# Anti-anti-sigma factor minibinder: a residue-by-residue look at the interface

The target is an anti-anti-sigma factor from Thermomonosporaceae.

Target sequence: MEVNPEFDDGILKIVRTFEPEGLRVEGELDAARHSVFAEQLRRLRSGRNVHLDLSRLGFIDLGGLHLLAKHATRLPADAALVLDHLSPDVESVIDMVGWHRLPGLARGRRLAETGGNA

Starting binder, a 67-residue minibinder: SELKDIIKELENVKDEEIDINILQRAFNILRKYSREPKKEVSEEEKELIEELKKVFRKKLKIYTARQ

In silico complex, binder last:
Amino acid sequence: MEVNPEFDDGILKIVRTFEPEGLRVEGELDAARHSVFAEQLRRLRSGRNVHLDLSRLGFIDLGGLHLLAKHATRLPADAALVLDHLSPDVESVIDMVGWHRLPGLARGRRLAETGGNA
Amino acid sequence: SELKDIIKELENVKDEEIDINILQRAFNILRKYSREPKKEVSEEEKELIEELKKVFRKKLKIYTARQ
């Protein structure tokens, strides 16, 4: 399966996603990768919700979490940065920093709550 | 202990001097304890962890607001 990532240095991989529009972030998001990640976030300027698929994210430091929060607070009032597929570990650290109530930052929905009409 | 030390360090930093490095260190300590089996964490440690969370969240909020 071949994908043309926006960035891949063997430690962090960022892939543009569609439906929903966003990014899939894989691997480790550490201090050396903050600038690249910030740039990729900036390029996602749709005025709508932007989704981050974090299912393959193995590590995120506080600086990486701060970039998410910073981006979310700068979105229009009717848009959010939606965090999909949080691992228990990453979910725990978001709760630990108290950012579950941050305006513009949302947890992604499970399959039954948004598309459960079938 | 490292819990008492980092709490004191966080409490002593002036609001305008809070940086990401001290916050990252506090975060890493909290992350480490979140992974420990609960029966291996003493009651004193549990109290310090809750205190650290409170101080950390306060300082992080100030840091974030400064941009």

All the structures here, and every effect on binding described below, were computed by a structure prediction model; none was measured in a laboratory.

## Helices 2 and 3 beside Asp89, Asp95 and Met96

The first mutant carried two edits to the starting design, Arg35Asn on binder helix 2 and Arg57Tyr on binder helix 3. Together they were predicted to be strongly deleterious, so the starting design remained the incumbent. Arg35 had formed a salt bridge with target Asp89, and the side chain of Arg57 had hydrogen bonded to the backbone of target Asp95 and Met96. With both edits in, the model no longer settled on a way to dock the binder. Each edit removed a positive charge, which probably hurt, but the pair can't say which loss mattered more.

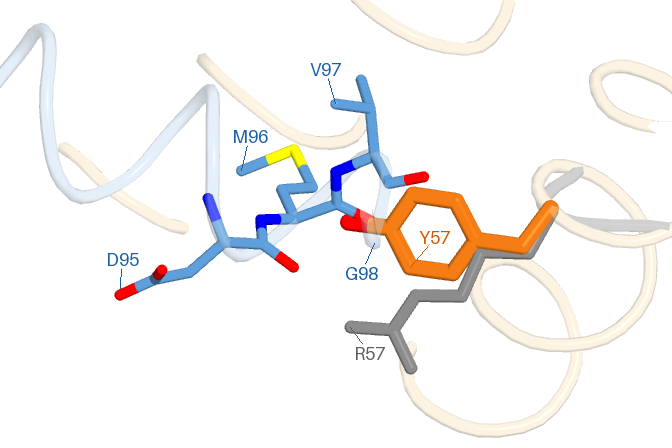
Arg57Tyr laid onto the earlier design's pose, with the old side chain in gray, the new one in orange and target residues Asp95, Met96, Val97 and Gly98 in blue. Each close-up shows one of several predicted models, with close polar atoms joined by dashes; the discussion ignores those that don't recur across predictions.

Next came Ile20Val and Ser34Gln, both on binder helix 2. Predicted affinity decreased, and neither edit was kept. In the incumbent, Ile20 packed against target Leu62, while Ser34 made only slight contact with target Ser92 and Met96. The mutant had no dependable pose, so there are no new contacts to compare. Valine is smaller than isoleucine and may have covered Leu62 less well, though Ser34Gln could equally have been the problem.

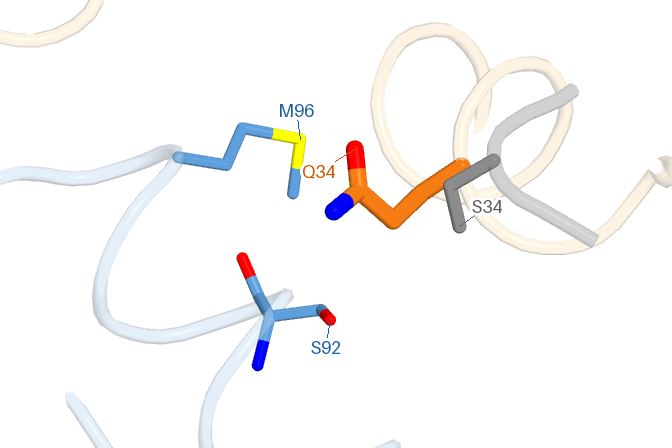
Close-up of Ser34Gln with target residues Ser92 and Met96.

## The Leu62 end of helix 2

Lys8Ala on binder helix 1 and Gln24Glu on binder helix 2 were then tried together. Computed binding went up, and this mutant became the new incumbent with both edits carried forward. Lys8 had no steady contact with the target, and neither did Ala8. Gln24 had packed on target Leu62 and used its side chain to hydrogen bond to that residue's backbone. Glu24 kept the packing but sat near target Asp61, which is also negative. That looks unfavorable on charge alone, so the modelled contacts don't explain the gain.

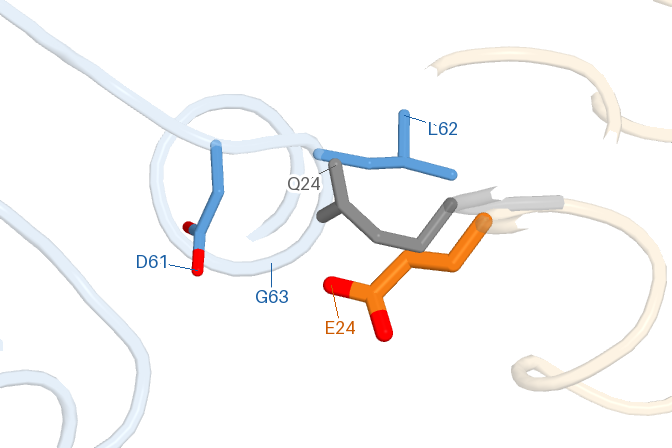
Close-up of Gln24Glu with target residues Asp61, Leu62 and Gly63.

Four edits arrived at once in the following mutant: Glu24Pro and Phe27Arg on helix 2, Phe56Leu and Arg57Gln on helix 3. The combination was predicted to be severely deleterious, and the incumbent stood. Before the edits, Phe27 filled a greasy patch of target Leu62, Leu65, Val93, Met96 and Val97, also touching Asp61. Phe56 packed on Leu62 and Val97, and Arg57 held the backbone of Asp95 and Met96. Afterwards no reliable docking was predicted. Proline fits poorly inside a helix, which is one likely contributor, but with four changes the blame can't be divided.

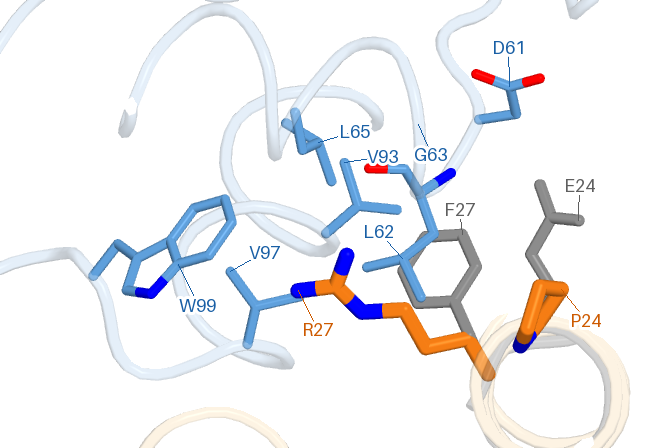
Phe27Arg and Glu24Pro laid onto the earlier design's pose, with target residues Asp61, Leu62, Gly63, Leu65, Val93, Val97 and Trp99.

Ile20Met, on helix 2, was tested alone. It was predicted to be beneficial, and Met20 joined the incumbent. Ile20 had packed on target Leu62 only; Met20 packed on both Leu62 and Gly63. The longer, flexible and still greasy side chain plausibly covers more of this surface. As a single edit, this one earns its credit cleanly.

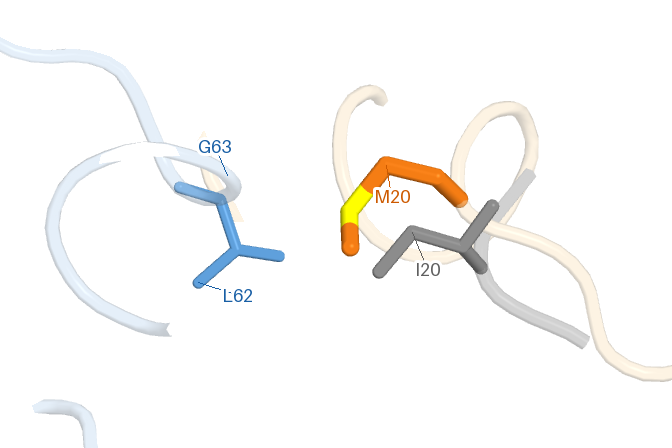
Close-up of Ile20Met with target residues Leu62 and Gly63.

Glu24Gln on helix 2 and Phe56Asn on helix 3 made up the next mutant. Predicted affinity decreased sharply, and the incumbent was unchanged. By now Glu24 was modelled with a side-chain hydrogen bond to the Leu62 backbone as well as packing on Leu62. Phe56 still packed on target Leu62 and Val97. The mutant lost any well-defined pose. Gln24 had been present in the starting design, which did dock, so suspicion leans toward putting a polar asparagine against two greasy residues. The pair doesn't prove it.

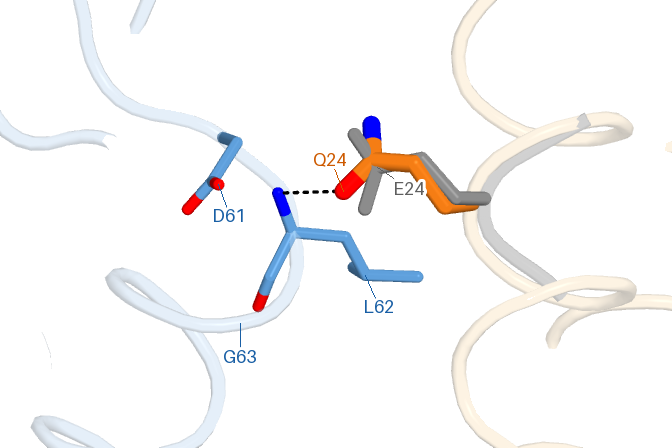
Close-up of Glu24Gln with target residues Asp61, Leu62 and Gly63.

## Phe27, Arg31 and their neighbors

Another mutant combined Leu23Phe, Phe27Val and Arg35Tyr on helix 2 with Gln67Glu in the C-terminal loop. As a set they were predicted to be deleterious, and none was adopted. Phe27 had packed on target Leu62, Leu65, Val93, Met96 and Val97, whereas Val27 reached only Met96. Elsewhere, Arg31 lost its hydrogen bond to the Ile60 backbone and Phe56 lost its packing on Leu62. There were small gains: Tyr35 packed on target Ser92, and the backbone of Glu67 hydrogen bonded to target Lys70. Phe23 grazed Leu62 much as Leu23 had. The likeliest weakness is valine's smaller size at position 27, though four edits moved together.

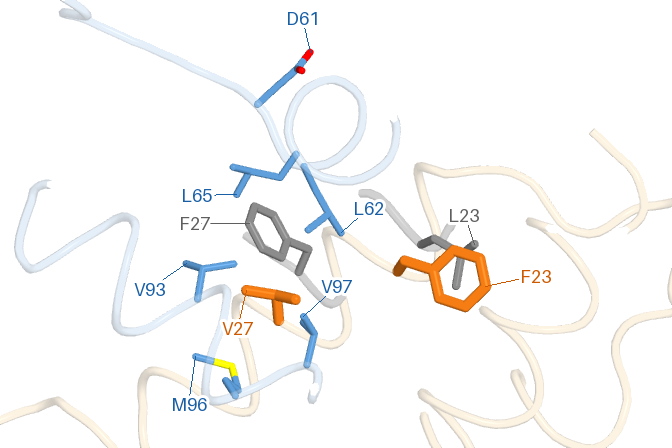
Close-up of Phe27Val and Leu23Phe with target residues Asp61, Leu62, Leu65, Val93, Met96 and Val97.

Arg31Tyr on helix 2 was paired with Tyr63Phe on helix 3. This was predicted to be highly deleterious, so the incumbent held. The Arg31 side chain had hydrogen bonded to the backbone of target Ile60, while Tyr63 had only light contact with target His66. The model found no trustworthy pose for the mutant. Losing the long, charged arginine seems the more serious change given those starting contacts, but Tyr63Phe was not tested apart from it.

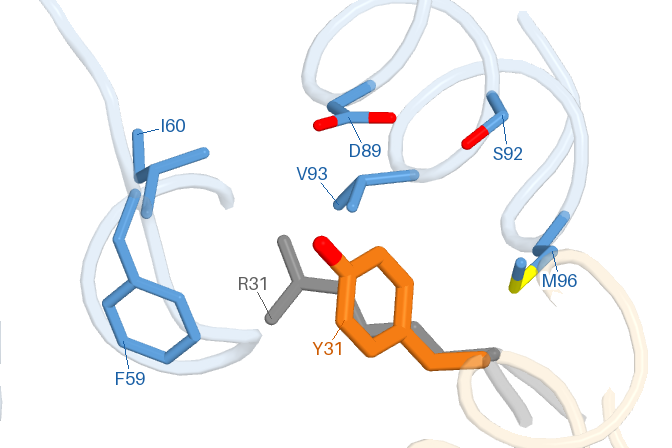
Close-up of Arg31Tyr with target residues Phe59, Ile60, Asp89, Ser92, Val93 and Met96.

Then came Glu24Lys on helix 2 with Arg57Tyr on helix 3. Computed binding went down by a large margin, and neither edit was carried over. Lys24 would have placed a positive charge near target Asp61, which sounds attractive. It also replaced a glutamate that packed on Leu62 and hydrogen bonded to its backbone. Arg57 gave up its hold on the Asp95 and Met96 backbone, along with packing on Val97. No firm pose emerged, and any attraction to Asp61 was evidently not enough to rescue the pair.

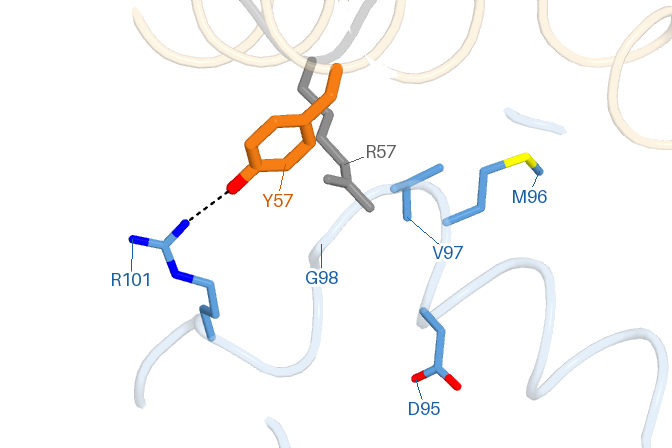
Close-up of Arg57Tyr with target residues Asp95, Met96, Val97, Gly98 and Arg101.

## Helix 3 against Leu62 and Val97

Phe56Arg, on helix 3, was a single edit. It was predicted to be strongly deleterious, and Phe56 stayed in the incumbent. The phenylalanine had packed on target Leu62 and Val97, and with arginine there the predicted docking fell apart. A charged side chain is a poor replacement for an aromatic one against two greasy residues. Nothing else changed here, so the predicted loss belongs to this position.

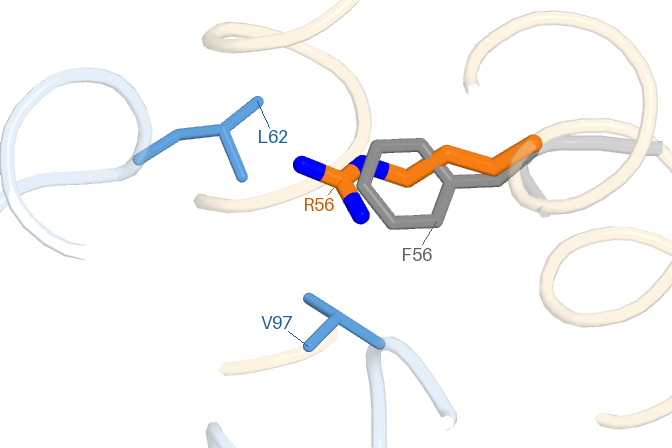
Phe56Arg laid onto the earlier design's pose, with target residues Leu62 and Val97.

Two arginines were replaced in the next mutant, through Arg31Ser on helix 2 and Arg57Ser on helix 3. Predicted affinity dropped steeply, leaving the incumbent in place. Arg31 had bonded to the Ile60 backbone, and Arg57 to the backbone of Asp95 and Met96, in each case through the side chain. The mutant had no convincing pose. Serine can still hydrogen bond, but it is short and uncharged, so it probably could not replace either arginine. How the loss splits between the two sites is unknown.

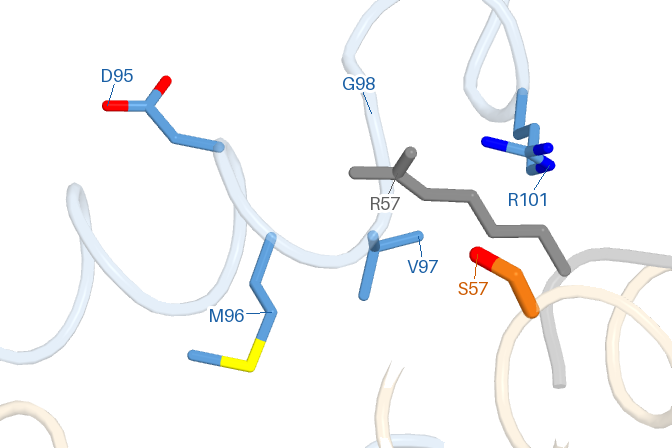
Close-up of Arg57Ser with target residues Asp95, Met96, Val97, Gly98 and Arg101.

## Around Met96, His66 and Lys70

Ser34Arg on helix 2 and Lys53Leu on helix 3 were combined next. The mutant was predicted to be beneficial and became the incumbent, keeping both edits. Neither Ser34 nor Lys53 had a steady contact beforehand. Arg34 hydrogen bonded to target Ser92 and packed on Met96, and Leu53 packed on Met96 from the other helix. More contact around Met96 is a reasonable explanation, with the credit shared between the two.

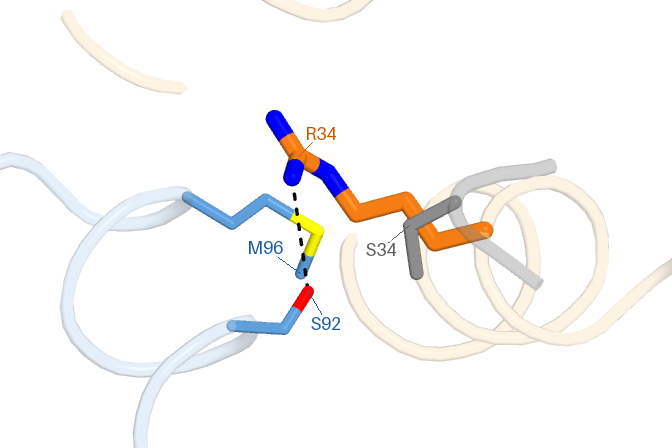
Close-up of Ser34Arg with target residues Ser92 and Met96.

Lys59Arg and Thr64Ser, both on helix 3, followed. The pair was predicted to be neutral, and the incumbent was left as it was. Residue 59 made no steady contact with the target as either lysine or arginine. Thr64 had hydrogen bonded to target His66; Ser64 kept that bond and also packed on the histidine. Threonine and serine both carry a hydroxyl group, which fits the lack of change.

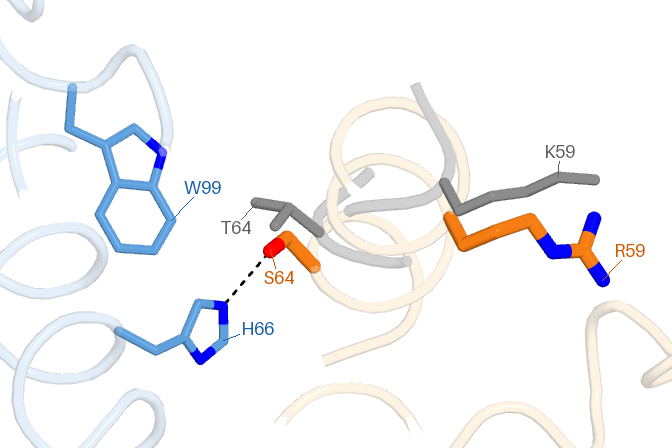
Close-up of Thr64Ser and Lys59Arg with target residues His66 and Trp99.

Thr64Ser appeared again in a mutant with Glu36Ile in the loop after helix 2, Lys61Ala on helix 3 and Gln67Asn in the C-terminal loop. Predicted affinity increased, and all four edits entered the incumbent. Residues 36 and 61 had no steady contact before or after, and Ser64 preserved the hydrogen bond to target His66. The visible difference was at position 67: Gln67 had only brushed His66, while the backbone of Asn67 hydrogen bonded to target Lys70. That bond may have helped, but the edits were not separated.

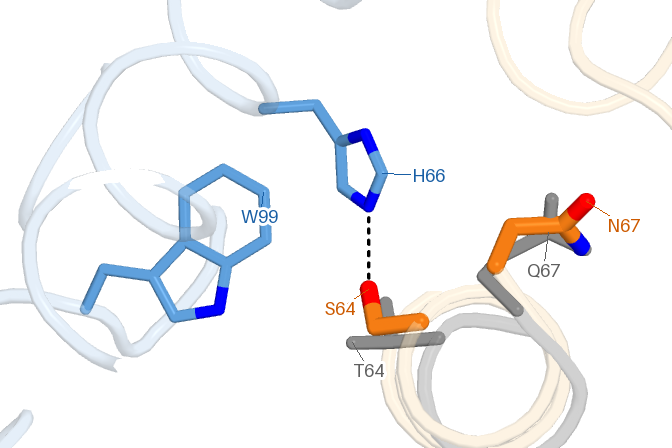
Close-up of Thr64Ser and Gln67Asn with target residues His66 and Trp99.

## Both helices across the whole face

Glu24Met, Arg34Lys and Arg35Tyr on helix 2 were joined by Arg57Pro on helix 3. The result was predicted to be very deleterious, and the incumbent remained. This time a pose could be compared. Met24 still packed on target Asp61 and Leu62 but lost the glutamate's side-chain hydrogen bonds to the backbone of Leu62 and Gly63. Lys34 merely grazed Ser92, where Arg34 had packed on Met96. Pro57 lost both backbone hydrogen bonds, and Phe27 lost contact with Asp61 and Leu65. Tyr35 gained a hydrogen bond to Asp89, which did not make up the difference. The lost polar contacts are a fair suspect, shared across several edits.

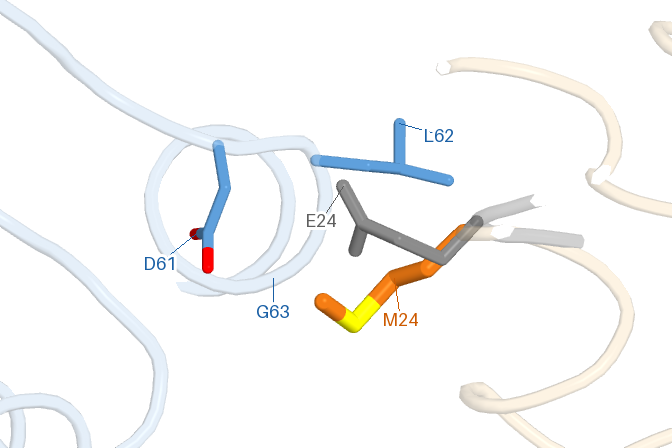
Close-up of Glu24Met with target residues Asp61, Leu62 and Gly63.

Leu53Ile and Leu60Phe, both on helix 3, came next. Computed binding went down, and both leucines were retained. Ile53 made weaker contact with target Met96 than Leu53 had. Phe60 kept Leu62 and Val97 and picked up His66, but gave up Trp99. Glu24 also lost its packing on Asp61. All four side chains involved are greasy, so shape probably matters here as well as greasiness.

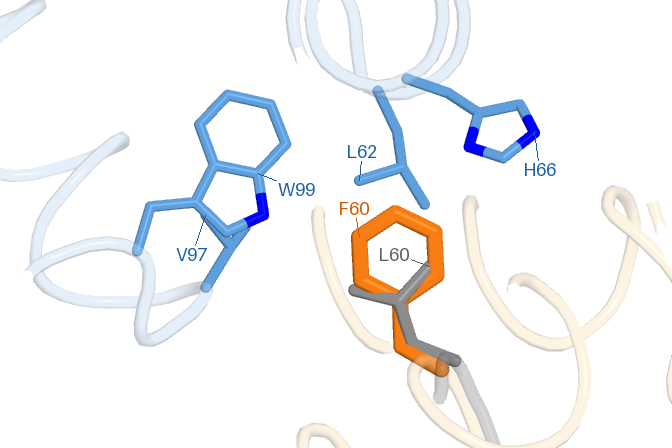
Close-up of Leu60Phe with target residues Leu62, His66, Val97 and Trp99.

A further mutant held Glu24Ser on helix 2 plus Leu60Ala, Tyr63Ile and Ser64Ala on helix 3. It was predicted to be profoundly deleterious and was set aside. Ser24 only skimmed Leu62, without the glutamate's backbone hydrogen bonds. Ala60 lost Leu62 and Val97, though it still packed on Trp99 and its backbone hydrogen bonded there. Ile63 continued to pack on His66, whereas Ala64 swapped the His66 hydrogen bond for packing on Trp99. Arg31 gained packing on Phe59, but Met20 lost Gly63 and the Asn67 backbone lost Lys70. Smaller side chains at 24, 60 and 64 likely left the interface thinner, with no single culprit.

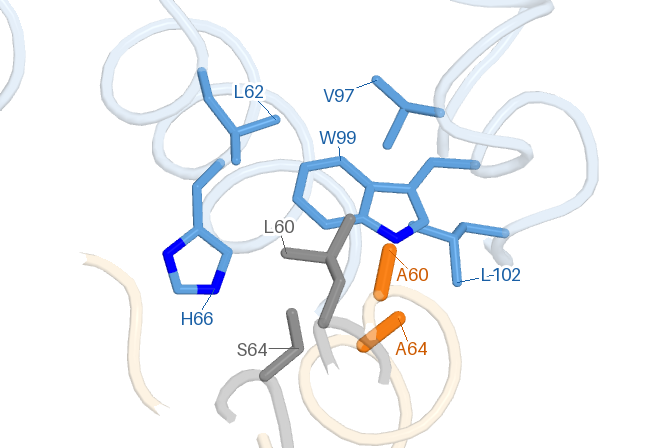
Close-up of Leu60Ala and Ser64Ala with target residues Leu62, His66, Val97, Trp99 and Leu102.

Leu30Lys and Arg34His, on helix 2, formed another pair. They were predicted to be markedly deleterious, and the incumbent kept Leu30 and Arg34. Lys30 still packed on target Met96, but His34 lost that residue and scarcely met Ser92. Phe27 also lost Asp61, and Leu60 lost Leu62. A charged lysine is a less natural partner for Met96 than leucine, which may be part of the answer; these modest contact changes don't fully account for so large a drop.

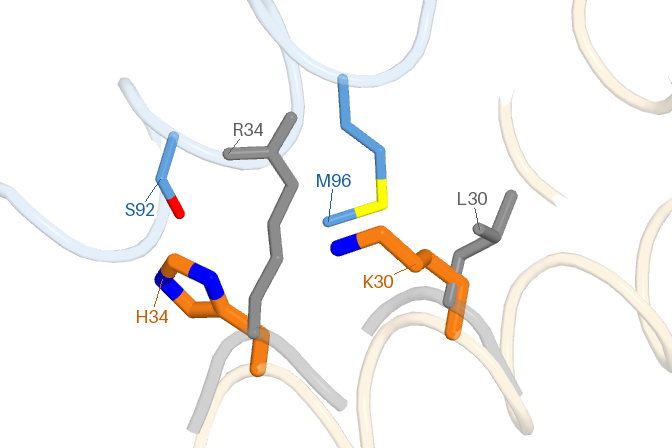
Close-up of Arg34His and Leu30Lys with target residues Ser92 and Met96.

Leu23Trp, Glu24Met, Phe27Tyr and Arg31Val were all placed on helix 2 in one mutant. Predicted affinity fell heavily, and the incumbent was not replaced. Leu23 had touched Leu62 only lightly. The other three carried much more: Glu24 bonded to the backbone of Leu62 and Gly63, Phe27 packed across six target residues, and Arg31 bonded to the Ile60 backbone and packed on Val93. No secure pose was predicted afterwards. Valine cannot supply arginine's side-chain hydrogen bond, a probable contributor among four.

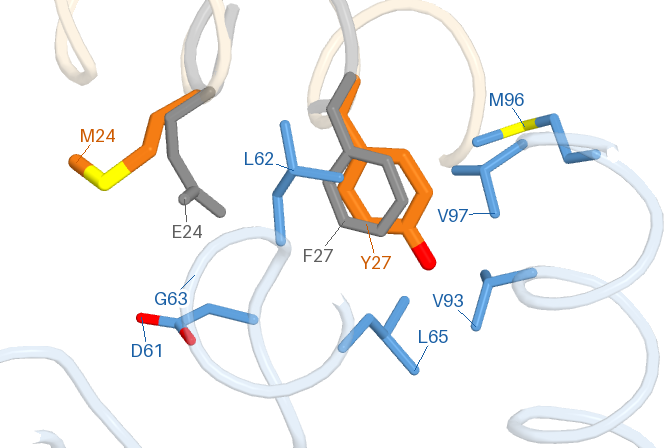
Phe27Tyr and Glu24Met laid onto the earlier design's pose, with target residues Asp61, Leu62, Gly63, Leu65, Val93, Met96 and Val97.

## The overall best design

The best design was the mutant that brought in Glu36Ile, Lys61Ala, Thr64Ser and Gln67Asn, on top of Lys8Ala, Gln24Glu, Ile20Met, Ser34Arg and Lys53Leu. Its predicted binding was far better than that of the starting design.

Final binder: SELKDIIAELENVKDEEIDMNILERAFNILRKYRRIPKKEVSEEEKELIEELLKVFRKKLAIYSARN

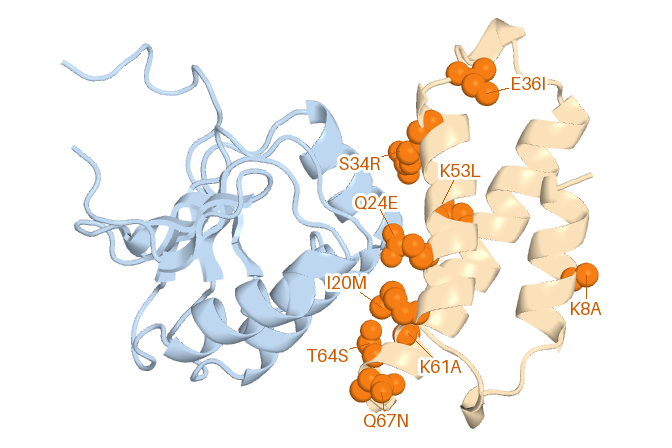
The whole final complex, with the target in pale blue, the binder in pale orange and the side chains that differ from the start as orange spheres.

## What this target wants from a binder

The predictions favor a greasy core facing target Leu62, Val93, Met96 and Val97. Phe56 is the best-supported part of it, since arginine alone ruined the predicted binding. Phe27 looks similar, although its replacements always came with other edits. At position 20, methionine was predicted to beat isoleucine in a clean test. Leucine is favored at 30, 53 and 60, with less certainty because those edits were all combined with others.

Around that core, the predictions favor long arginines whose side chains reach the target's backbone: Arg31 to Ile60, and Arg57 to Asp95 and Met96. Every mutant that replaced either one was predicted to do worse, but never as a single edit. Arg34 beside Met96 also looks useful.

Position 24 suits a side chain that can pack on Leu62 and hydrogen bond to the backbone there. Glutamate did this in the best design despite its closeness to Asp61. Near His66, a small hydroxyl residue at 64 is favored, with serine and threonine about equal, and Tyr63 adds packing. At 67, the modelled contact with Lys70 comes from the binder's backbone, so the choice of side chain is less clear.

What to avoid, as far as these predictions go, is charge or polarity in place of Phe56, shortened side chains at the core positions, proline at 24 or 57, and trading Arg31 or Arg57 for something shorter or uncharged.